Engineer: The target is a bacterial polyketide cyclase.

Target sequence: MIELTKKTITILAPIERVFEHVINMENYKFWFPDVIAIQANDTRPHASVGKTYIETLAIAGCDQTLTIKVVECVKNTTFVTQGDLVGILPQMTVCFWENELGCQLELSYHSREPALNEQSPIITRLRENLAPRAEVGLTQLKHLLENP

Starting minibinder: MTEEERRQLTIEIMFRRLKRLMRENGLPIESVLGLFLVLPPEMNPDMDNADDEGKDDGAILSPVDQQIVDEFVAIAKLRQ

Predicted structure:
């Protein structure tokens, strides 16, 4: 896997509340920029390994869908999802730590696309476009959780 | 030509070339939606006026932009 971005933030809220918000991917549209719609695609509980969501993208004048699957969830510790977007195959990883101020959170994205390598210009462009969006997303997440 | 106009022209050329190459290989354009994540979000291509001017319309892409188009086509072929 090729790392696209990694960002860390401190959120002045209990780790349990931060974790519970993040593991419900239907909340993703409220903090990560440019997410148009995302909805649960099965009746599994949030954070169940194997739970799927459908994210809707407006691409070239048409609505397109992307399936997101939960692949790991460890309470108050780790949450991992994978998307089926061909050419990228993104993985989102969120790690959580309790500290004296509240919760420290690390958000990272990787590409699982086996045809790409570190020298691919696709990777360069993804890093450039994703890094500022991840920073904005973490800032918004902090705002939401600190100002309920 | 301004820098913004040059970028928009480049994106239009990339999109038209990708459409032609995907058609020539019998592949649906939907299989390379990832390209839109590597483009600036404000530079959405105009699908209504994208013409196929043949195999090569003579437009010049930088080697990097051409490589991006070629890599998406190659990935789509592997997933066929």
């Amino acid at each position: 896997m090729i790392e696209l971005t990694k960002k860390t933030i401190t959120i002045l809220a209990p780790i349990e509340r931060v974790f519970e918000h993040v593991i419900n991917m239907e909340n993703y549209k409220f903090w990560f920029p440019d997410v148009i719609a995302i909805q649960a695609n099965d009746t599994r509980p949030h954070a169940s390994v194997g739970k799927t969501y459908i994210e809707t993208l407006a691409i070239a004048g048409c609505d397109q869908t992307l399936t997101i699957k939960v692949v790991e969830c460890v309470k108050n510790t780790t949450f991992v999802t994978q998307g089926d977007l061909v050419g990228i195959l993104p993985q989102m990883t969120v790690c959580f730590w309790e500290n004296e101020l509240g919760c420290q959170l690390e958000l990272s994205y990787h590409s699982r696309e086996p045809a790409l390598n570190e020298q691919s210009p696709i990777i360069t462009r993804l890093r450039e476009n994703l890094a500022p969006r991840a920073e904005v997303g973490l800032t918004q997440l902090k705002h939401l959780l600190e100002n309920p | 030509m301004t820098e913004e106009e040059r970028r928009q022209l480049t994106i239009e050329i990339m999109f038209r070339r990708l459409k032609r190459l995907m058609r020539e290989n019998g592949l649906p354009i939907e299989s390379v939606l990832g390209l839109f994540l590597v483009l600036p979000p404000e530079m959405n291509p105009d699908m209504d006026n994208a013409d196929d001017e043949g195999k090569d319309d003579g437009a010049i892409l930088s080697p990097v932009d051409q490589q991006i188009v070629d890599e998406f086509v190659a990935i789509a072929k592997l997933r066929q």

Analyst: All structures and outcomes here are computed predictions, untested by experiment.

Engineer: Binder I75, on helix 4, rests against target G87, E113, A115 and L116. What does I75R do?

Analyst: Predicted affinity falls sharply, and the variant has no reliable bound structure. Arginine could in principle pair with target E113, but it is probably too long and polar for the space isoleucine fills.

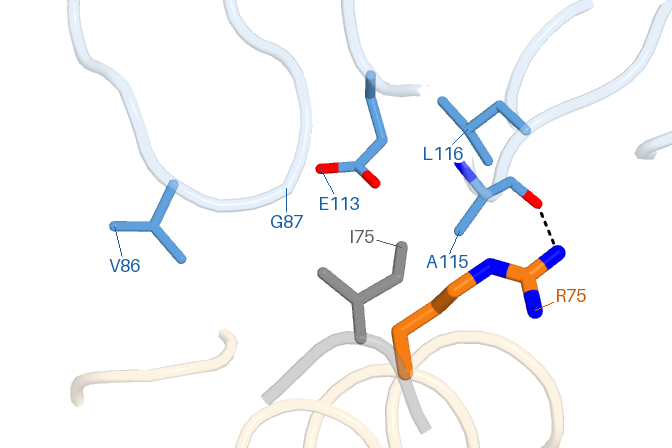
I75R near target G87, E113 and L116, with the old side chain gray, the new one orange and target residues blue. These views use one predicted model apiece and draw its polar contacts as dashes; some don't hold up in repeat predictions, and the text doesn't count them.

Engineer: On the same helix, E71 hydrogen-bonds to target S120 and lies against P121 and I122. What about E71L?

Analyst: The calculation strongly disfavors it and cannot place the binder with confidence. Leucine's side chain cannot hydrogen-bond, so losing the link to target S120 is a plausible cause.

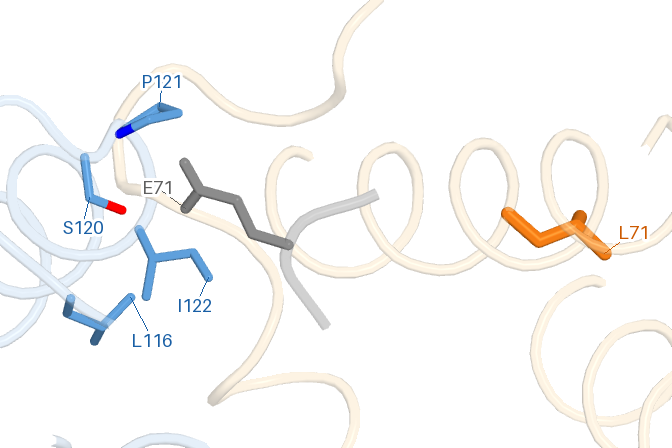
E71L overlaid on the parent's pose, beside target S120, P121 and I122.

Engineer: Binder L33, on helix 2, contacts target I59 and Q64. How does L33A fare?

Analyst: Predicted affinity is about level, so the parent stays. Alanine still reaches target Q64 but not I59, while binder M47 picks up target C62. The leucine's extra bulk seems dispensable.

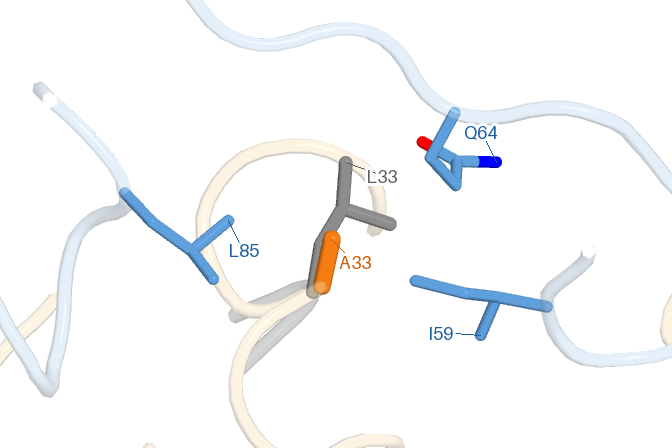
L33A with target I59, Q64 and L85.

Engineer: Also on helix 2, E30 grazes target Q64, while V38 contacts target R125 and L126 and hydrogen-bonds to N129 through its backbone. And E30I/V38W?

Analyst: The calculation has no real preference, and neither edit is kept. I30 only brushes target V86, and W38 retains target R125 and L126 but loses the N129 bond. Gains and losses elsewhere may offset each other.

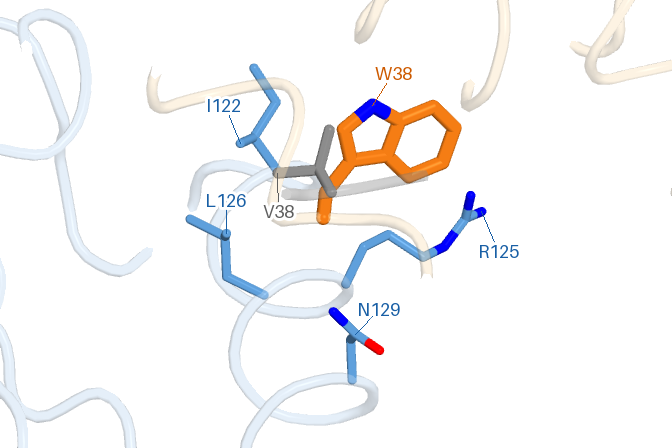
V38W with target R125, L126 and N129.

Engineer: P40 sits in a binder loop and makes no lasting contact with the target. What happens with P40F?

Analyst: Predicted affinity rises greatly, and this variant becomes the parent. F40 lies against target R125, and the binder shifts: its L35 gains target G87 and I88, and its L37 trades target L85 for I59, while a few other contacts lapse. An aromatic ring suits arginine's flat, charged end, though removing proline may also let the backbone settle differently.

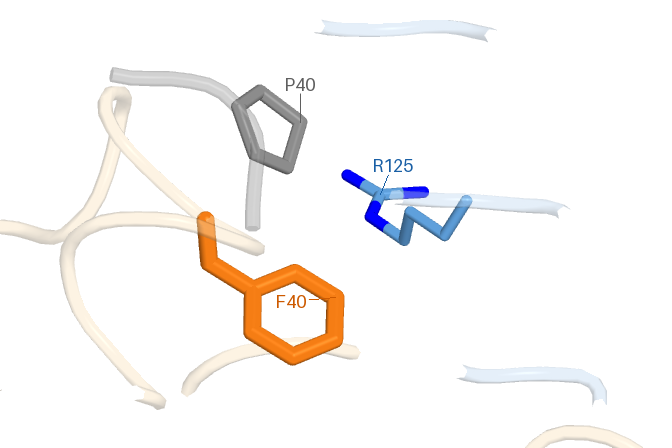
P40F beside target R125.

Engineer: In this parent, binder E71 bonds to target S120 and touches P121 and I122. What does E71Y give?

Analyst: It is expected to reduce affinity. The pose moves, with tyrosine hydrogen-bonding to the backbone of target G87 and touching L116 and I122. Those contacts apparently do not make up for the S120 bond.

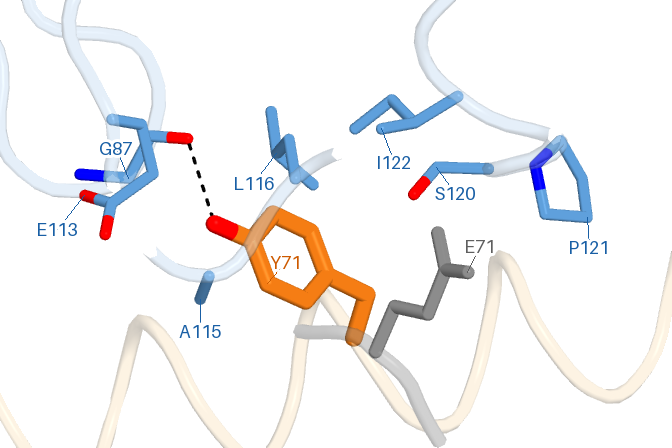
E71Y among target G87, L116, S120 and I122.

Engineer: Binder E30 skims target Q64, and I68 on helix 4 meets target P121 and I122. How about E30S/I68Y?

Analyst: Expected affinity hardly moves, and the parent is retained. S30 makes no stable contact. Y68 keeps both partners, adds target R125 and bonds to the P121 backbone, but binder L33 and F72 lose contacts, perhaps cancelling the gain.

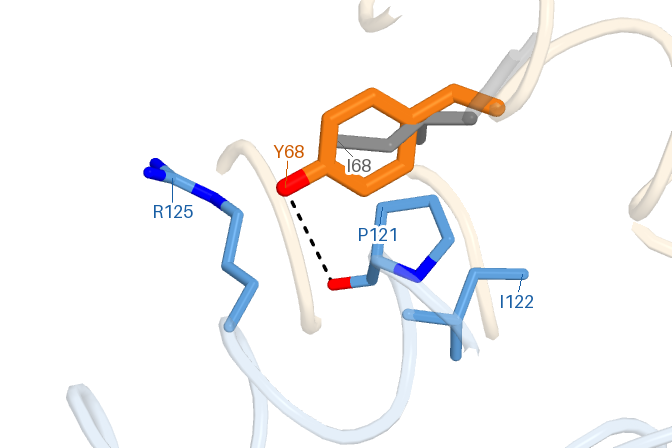
I68Y with target P121, I122 and R125.

Engineer: R79, near the end of binder helix 4, touches target V86 and forms a salt bridge with E113. What does R79H do?

Analyst: The calculation favors it, so H79 is carried forward. Histidine hydrogen-bonds to target E113 and nestles against V86, L89 and E113. Its compact ring probably suits this partly greasy spot while still giving the glutamate a polar partner.

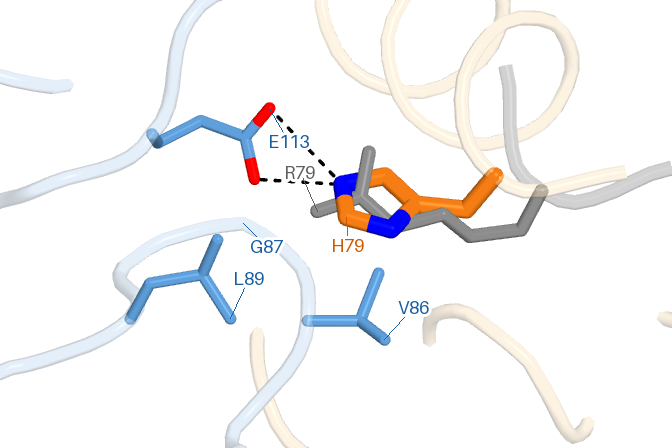
R79H with target V86, L89 and E113.

Engineer: Binder E71 still bonds to target S120, alongside P121 and I122. What does E71L do in this parent?

Analyst: Predicted affinity drops steeply, again without a trustworthy pose. The edits at binder positions 40 and 79 do not seem to relieve the need for that hydrogen bond.

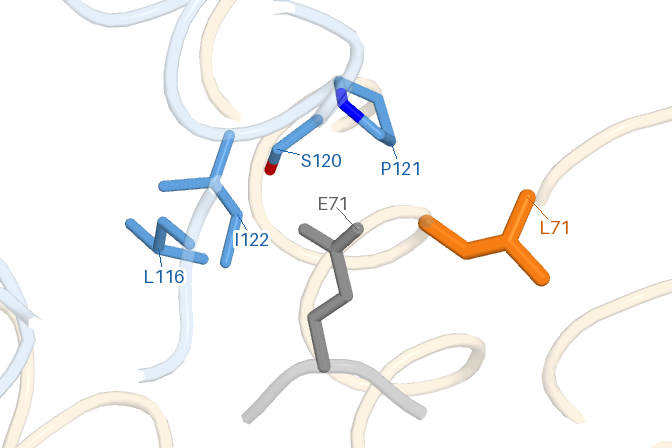
E71L superimposed on the parent's pose, near target S120, P121 and I122.

Engineer: Binder V38 now touches target I88, with its backbone bonded to N129. And V38A?

Analyst: No appreciable change in affinity is predicted, so valine stays. Alanine gives up target I88 but keeps the N129 bond, and binder L35 gains target I122. Side-chain size appears to matter little here.

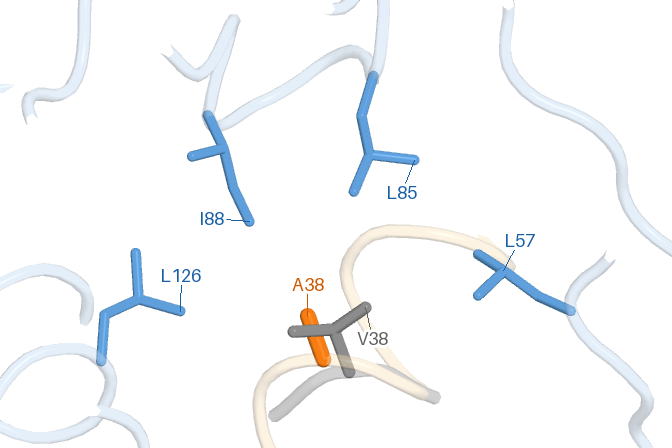
V38A with target L85, I88 and L126.

Engineer: Binder F40 leans on target R125. How does F40Y compare?

Analyst: The two come out about even in the calculation, and F40 remains. Tyrosine has no persistent target contact, and the backbone bonds to target N129 disappear. New links may compensate: binder D65 forms a salt bridge with target R125, and binder E71 bonds to the backbone of target I122.

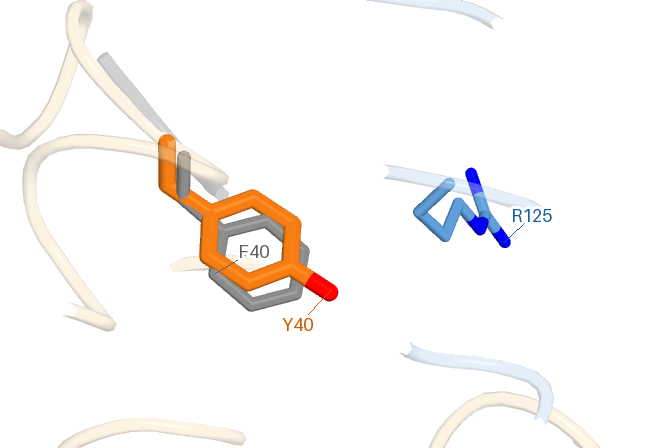
F40Y beside target R125.

Engineer: L61, in a binder loop, has no regular partner on the target. What about L61D?

Analyst: Predicted affinity is essentially unchanged, and the edit is not adopted. Aspartate also stays clear of the target, which likely explains why the charge is tolerated.

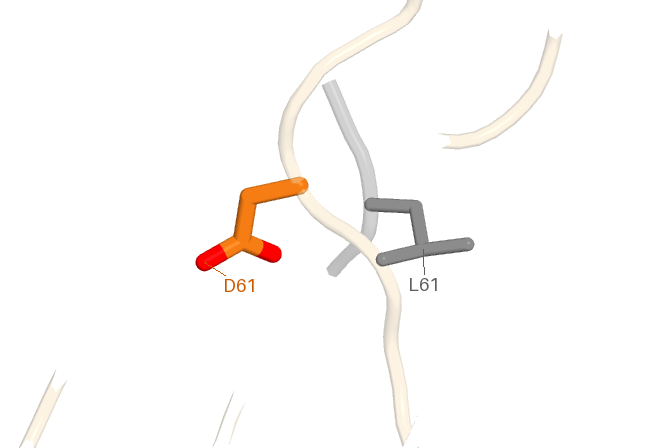
L61D, with no target residue near enough to show.

Engineer: E71D shortens the binder side chain that bonds to target S120 and contacts P121 and I122. What follows?

Analyst: Modelled affinity falls. Aspartate only grazes those residues and makes no bond to S120. Since the charge is the same, glutamate's reach appears to matter.

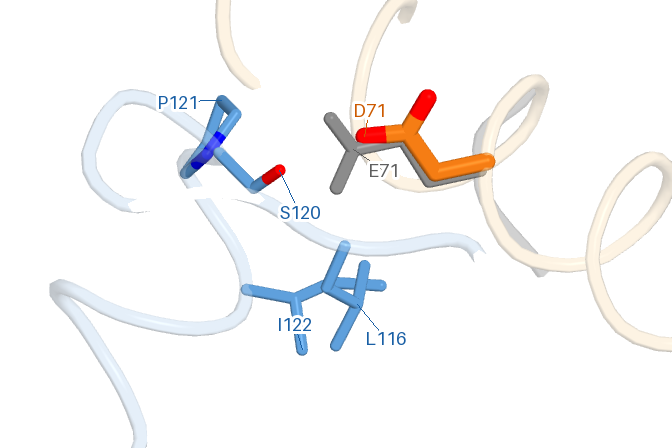
E71D with target S120, P121 and I122.

Engineer: Binder I75 currently sits against target V86, G87, E113 and L116. How does I75Y do?

Analyst: It is expected to reduce affinity substantially. Tyrosine hydrogen-bonds to target E113 and the G87 backbone but loses L116, and binder I68 and L78 lose target I122 and P114, respectively. As with arginine, a larger, more polar residue probably disturbs the seating of helix 4.

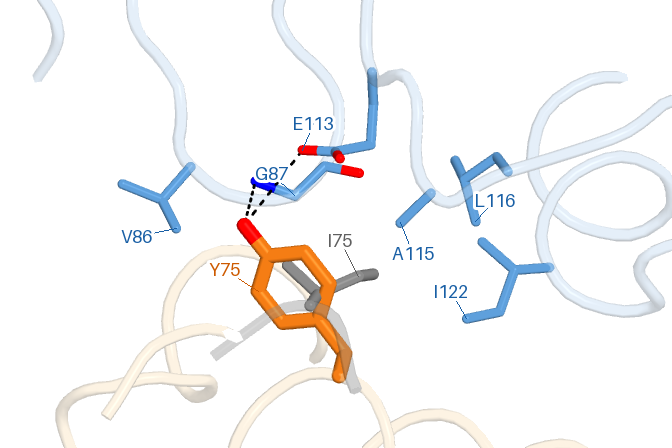
I75Y among target V86, G87, E113 and L116.

Engineer: On helix 4, Q67 touches target P121, while H79 contacts target V86 and L89 and bonds to E113. What does Q67E/H79Y do?

Analyst: The pair is disfavored by the calculation. E67 still meets target P121, and Y79 keeps target V86 and the E113 bond but loses L89. Other helix 4 contacts lapse too. The larger ring may fit less well, but the new charge at 67 could also contribute.

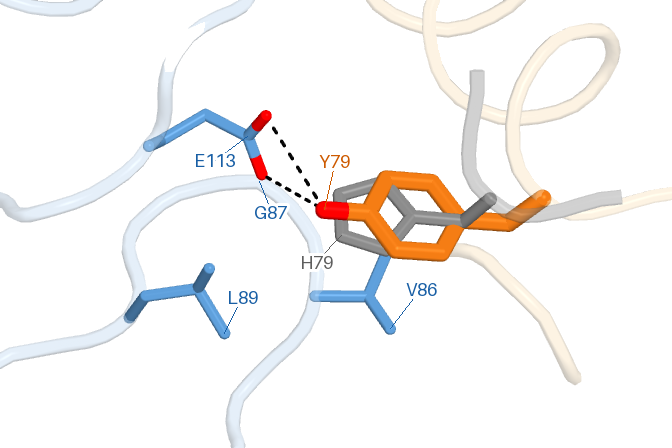
H79Y with target V86, L89 and E113.

Engineer: And H79N alone, at that same site beside target V86, L89 and E113?

Analyst: Predicted affinity declines. Asparagine keeps only target V86, suggesting it is too small to span L89 and E113 as histidine does.

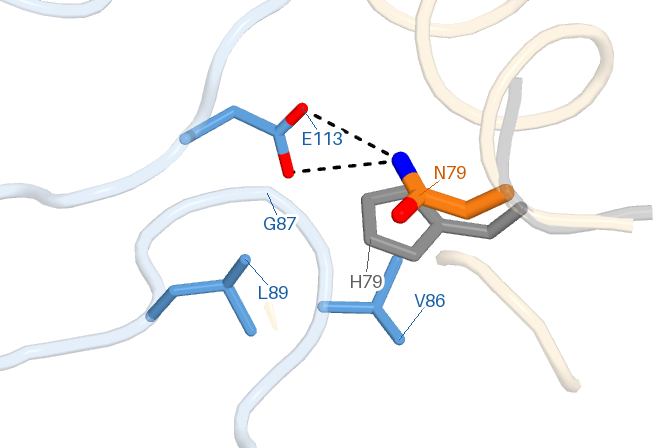
H79N with target V86, L89 and E113.

Engineer: D48, on binder helix 3, has no consistent target contact, and F72, on helix 4, touches target I122. What about D48I/F72T?

Analyst: This variant is expected to enhance affinity and becomes the parent. I48 reaches target C62, while T72 scarcely meets I122. Binder L35 and L37 gain target I122 and C62, respectively, and the backbone of binder G34 bonds to target Q64. Binder E71 loses its packing but keeps its hydrogen bond. Hydrophobic cover for C62 may help, though neither edit can be credited separately.

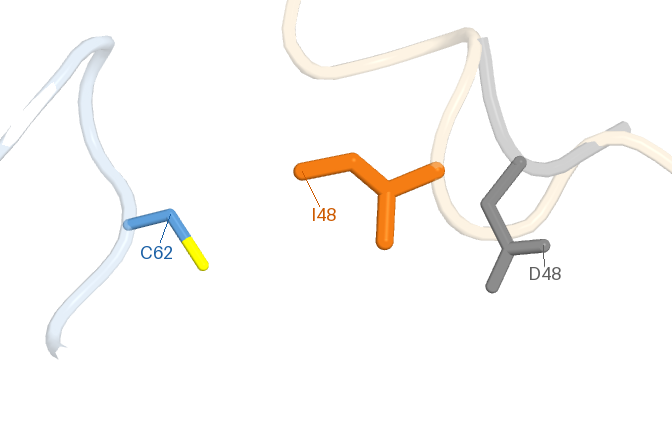
D48I beside target C62.

Engineer: Binder L33 contacts target Q64, and binder I68 contacts target P121 and I122. How does L33R/I68W fare?

Analyst: The calculation disfavors it heavily. R33 merely brushes target C62 and Q64, and W68 keeps target I122 but loses P121. Binder L37 loses target Q64, and binder I48 loses target C62. Charge at 33, bulk at 68 or both could be responsible.

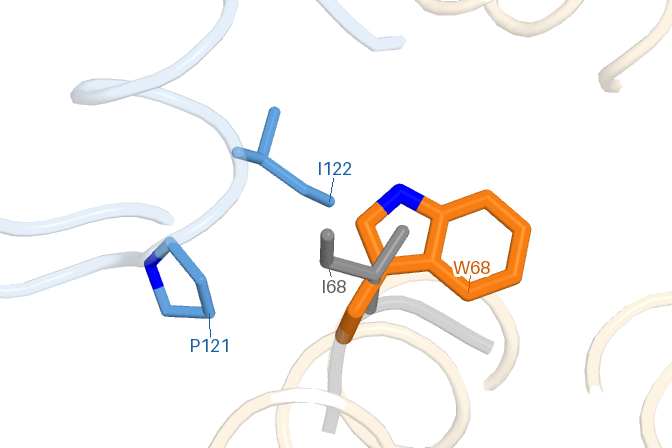
I68W with target P121 and I122.

Engineer: Binder I48 rests on target C62. What does I48K do?

Analyst: Predicted affinity holds about steady, so I48 stays. Lysine also contacts target C62, presumably through its hydrocarbon stem, so a branched hydrophobic residue does not seem essential.

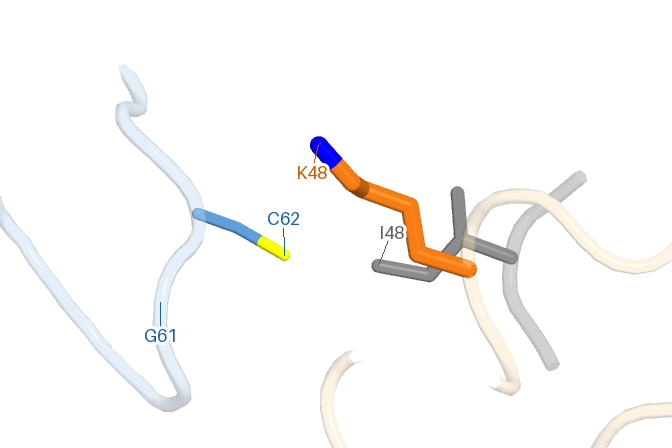
I48K with target G61 and C62.

Engineer: Which design is best overall?

Analyst: The one carrying P40F/D48I/F72T/R79H. Its predicted affinity is far above that of the start, and its interface is modelled with confidence.

Final sequence: MTEEERRQLTIEIMFRRLKRLMRENGLPIESVLGLFLVLFPEMNPDMINADDEGKDDGAILSPVDQQIVDETVAIAKLHQ

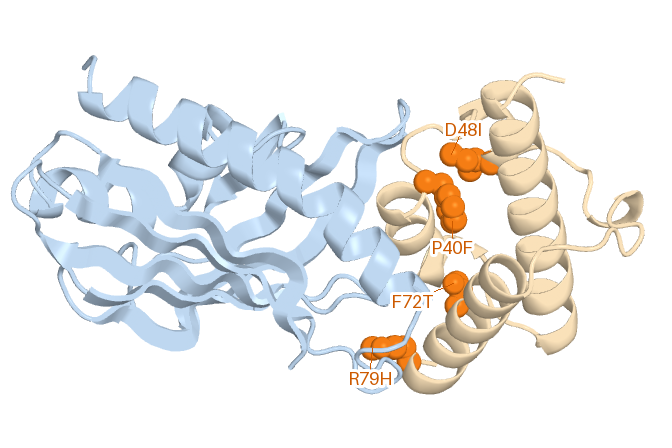
The whole final complex, with the target pale blue, the binder pale orange and side chains that differ from the start as orange spheres.

Engineer: What does this target want from a binder?

Analyst: On binder helix 4, the predictions favor side chains of closely matched size and chemistry. They prefer glutamate at 71, long enough to hydrogen-bond to target S120; isoleucine at 75, against target G87, E113 and L116; and histidine at 79, touching target V86 and L89 while bonding to E113. At binder loop position 40 they favor an aromatic residue over proline, with phenylalanine and tyrosine about equal. They also favor a side chain at 48 that reaches target C62, though that benefit appears only together with F72T.

Binder helix 2 supplies hydrophobic contacts through L35, L37 and L39, plus backbone bonds to target Q64, R125 and N129. Alanine is tolerated at binder position 33 or 38, as is aspartate at 61.

The predictions argue against leucine, tyrosine or aspartate at 71, arginine or tyrosine at 75, asparagine at 79, and the pairs Q67E/H79Y and L33R/I68W. An added hydrogen bond is not expected to help when it comes at the cost of the existing fit.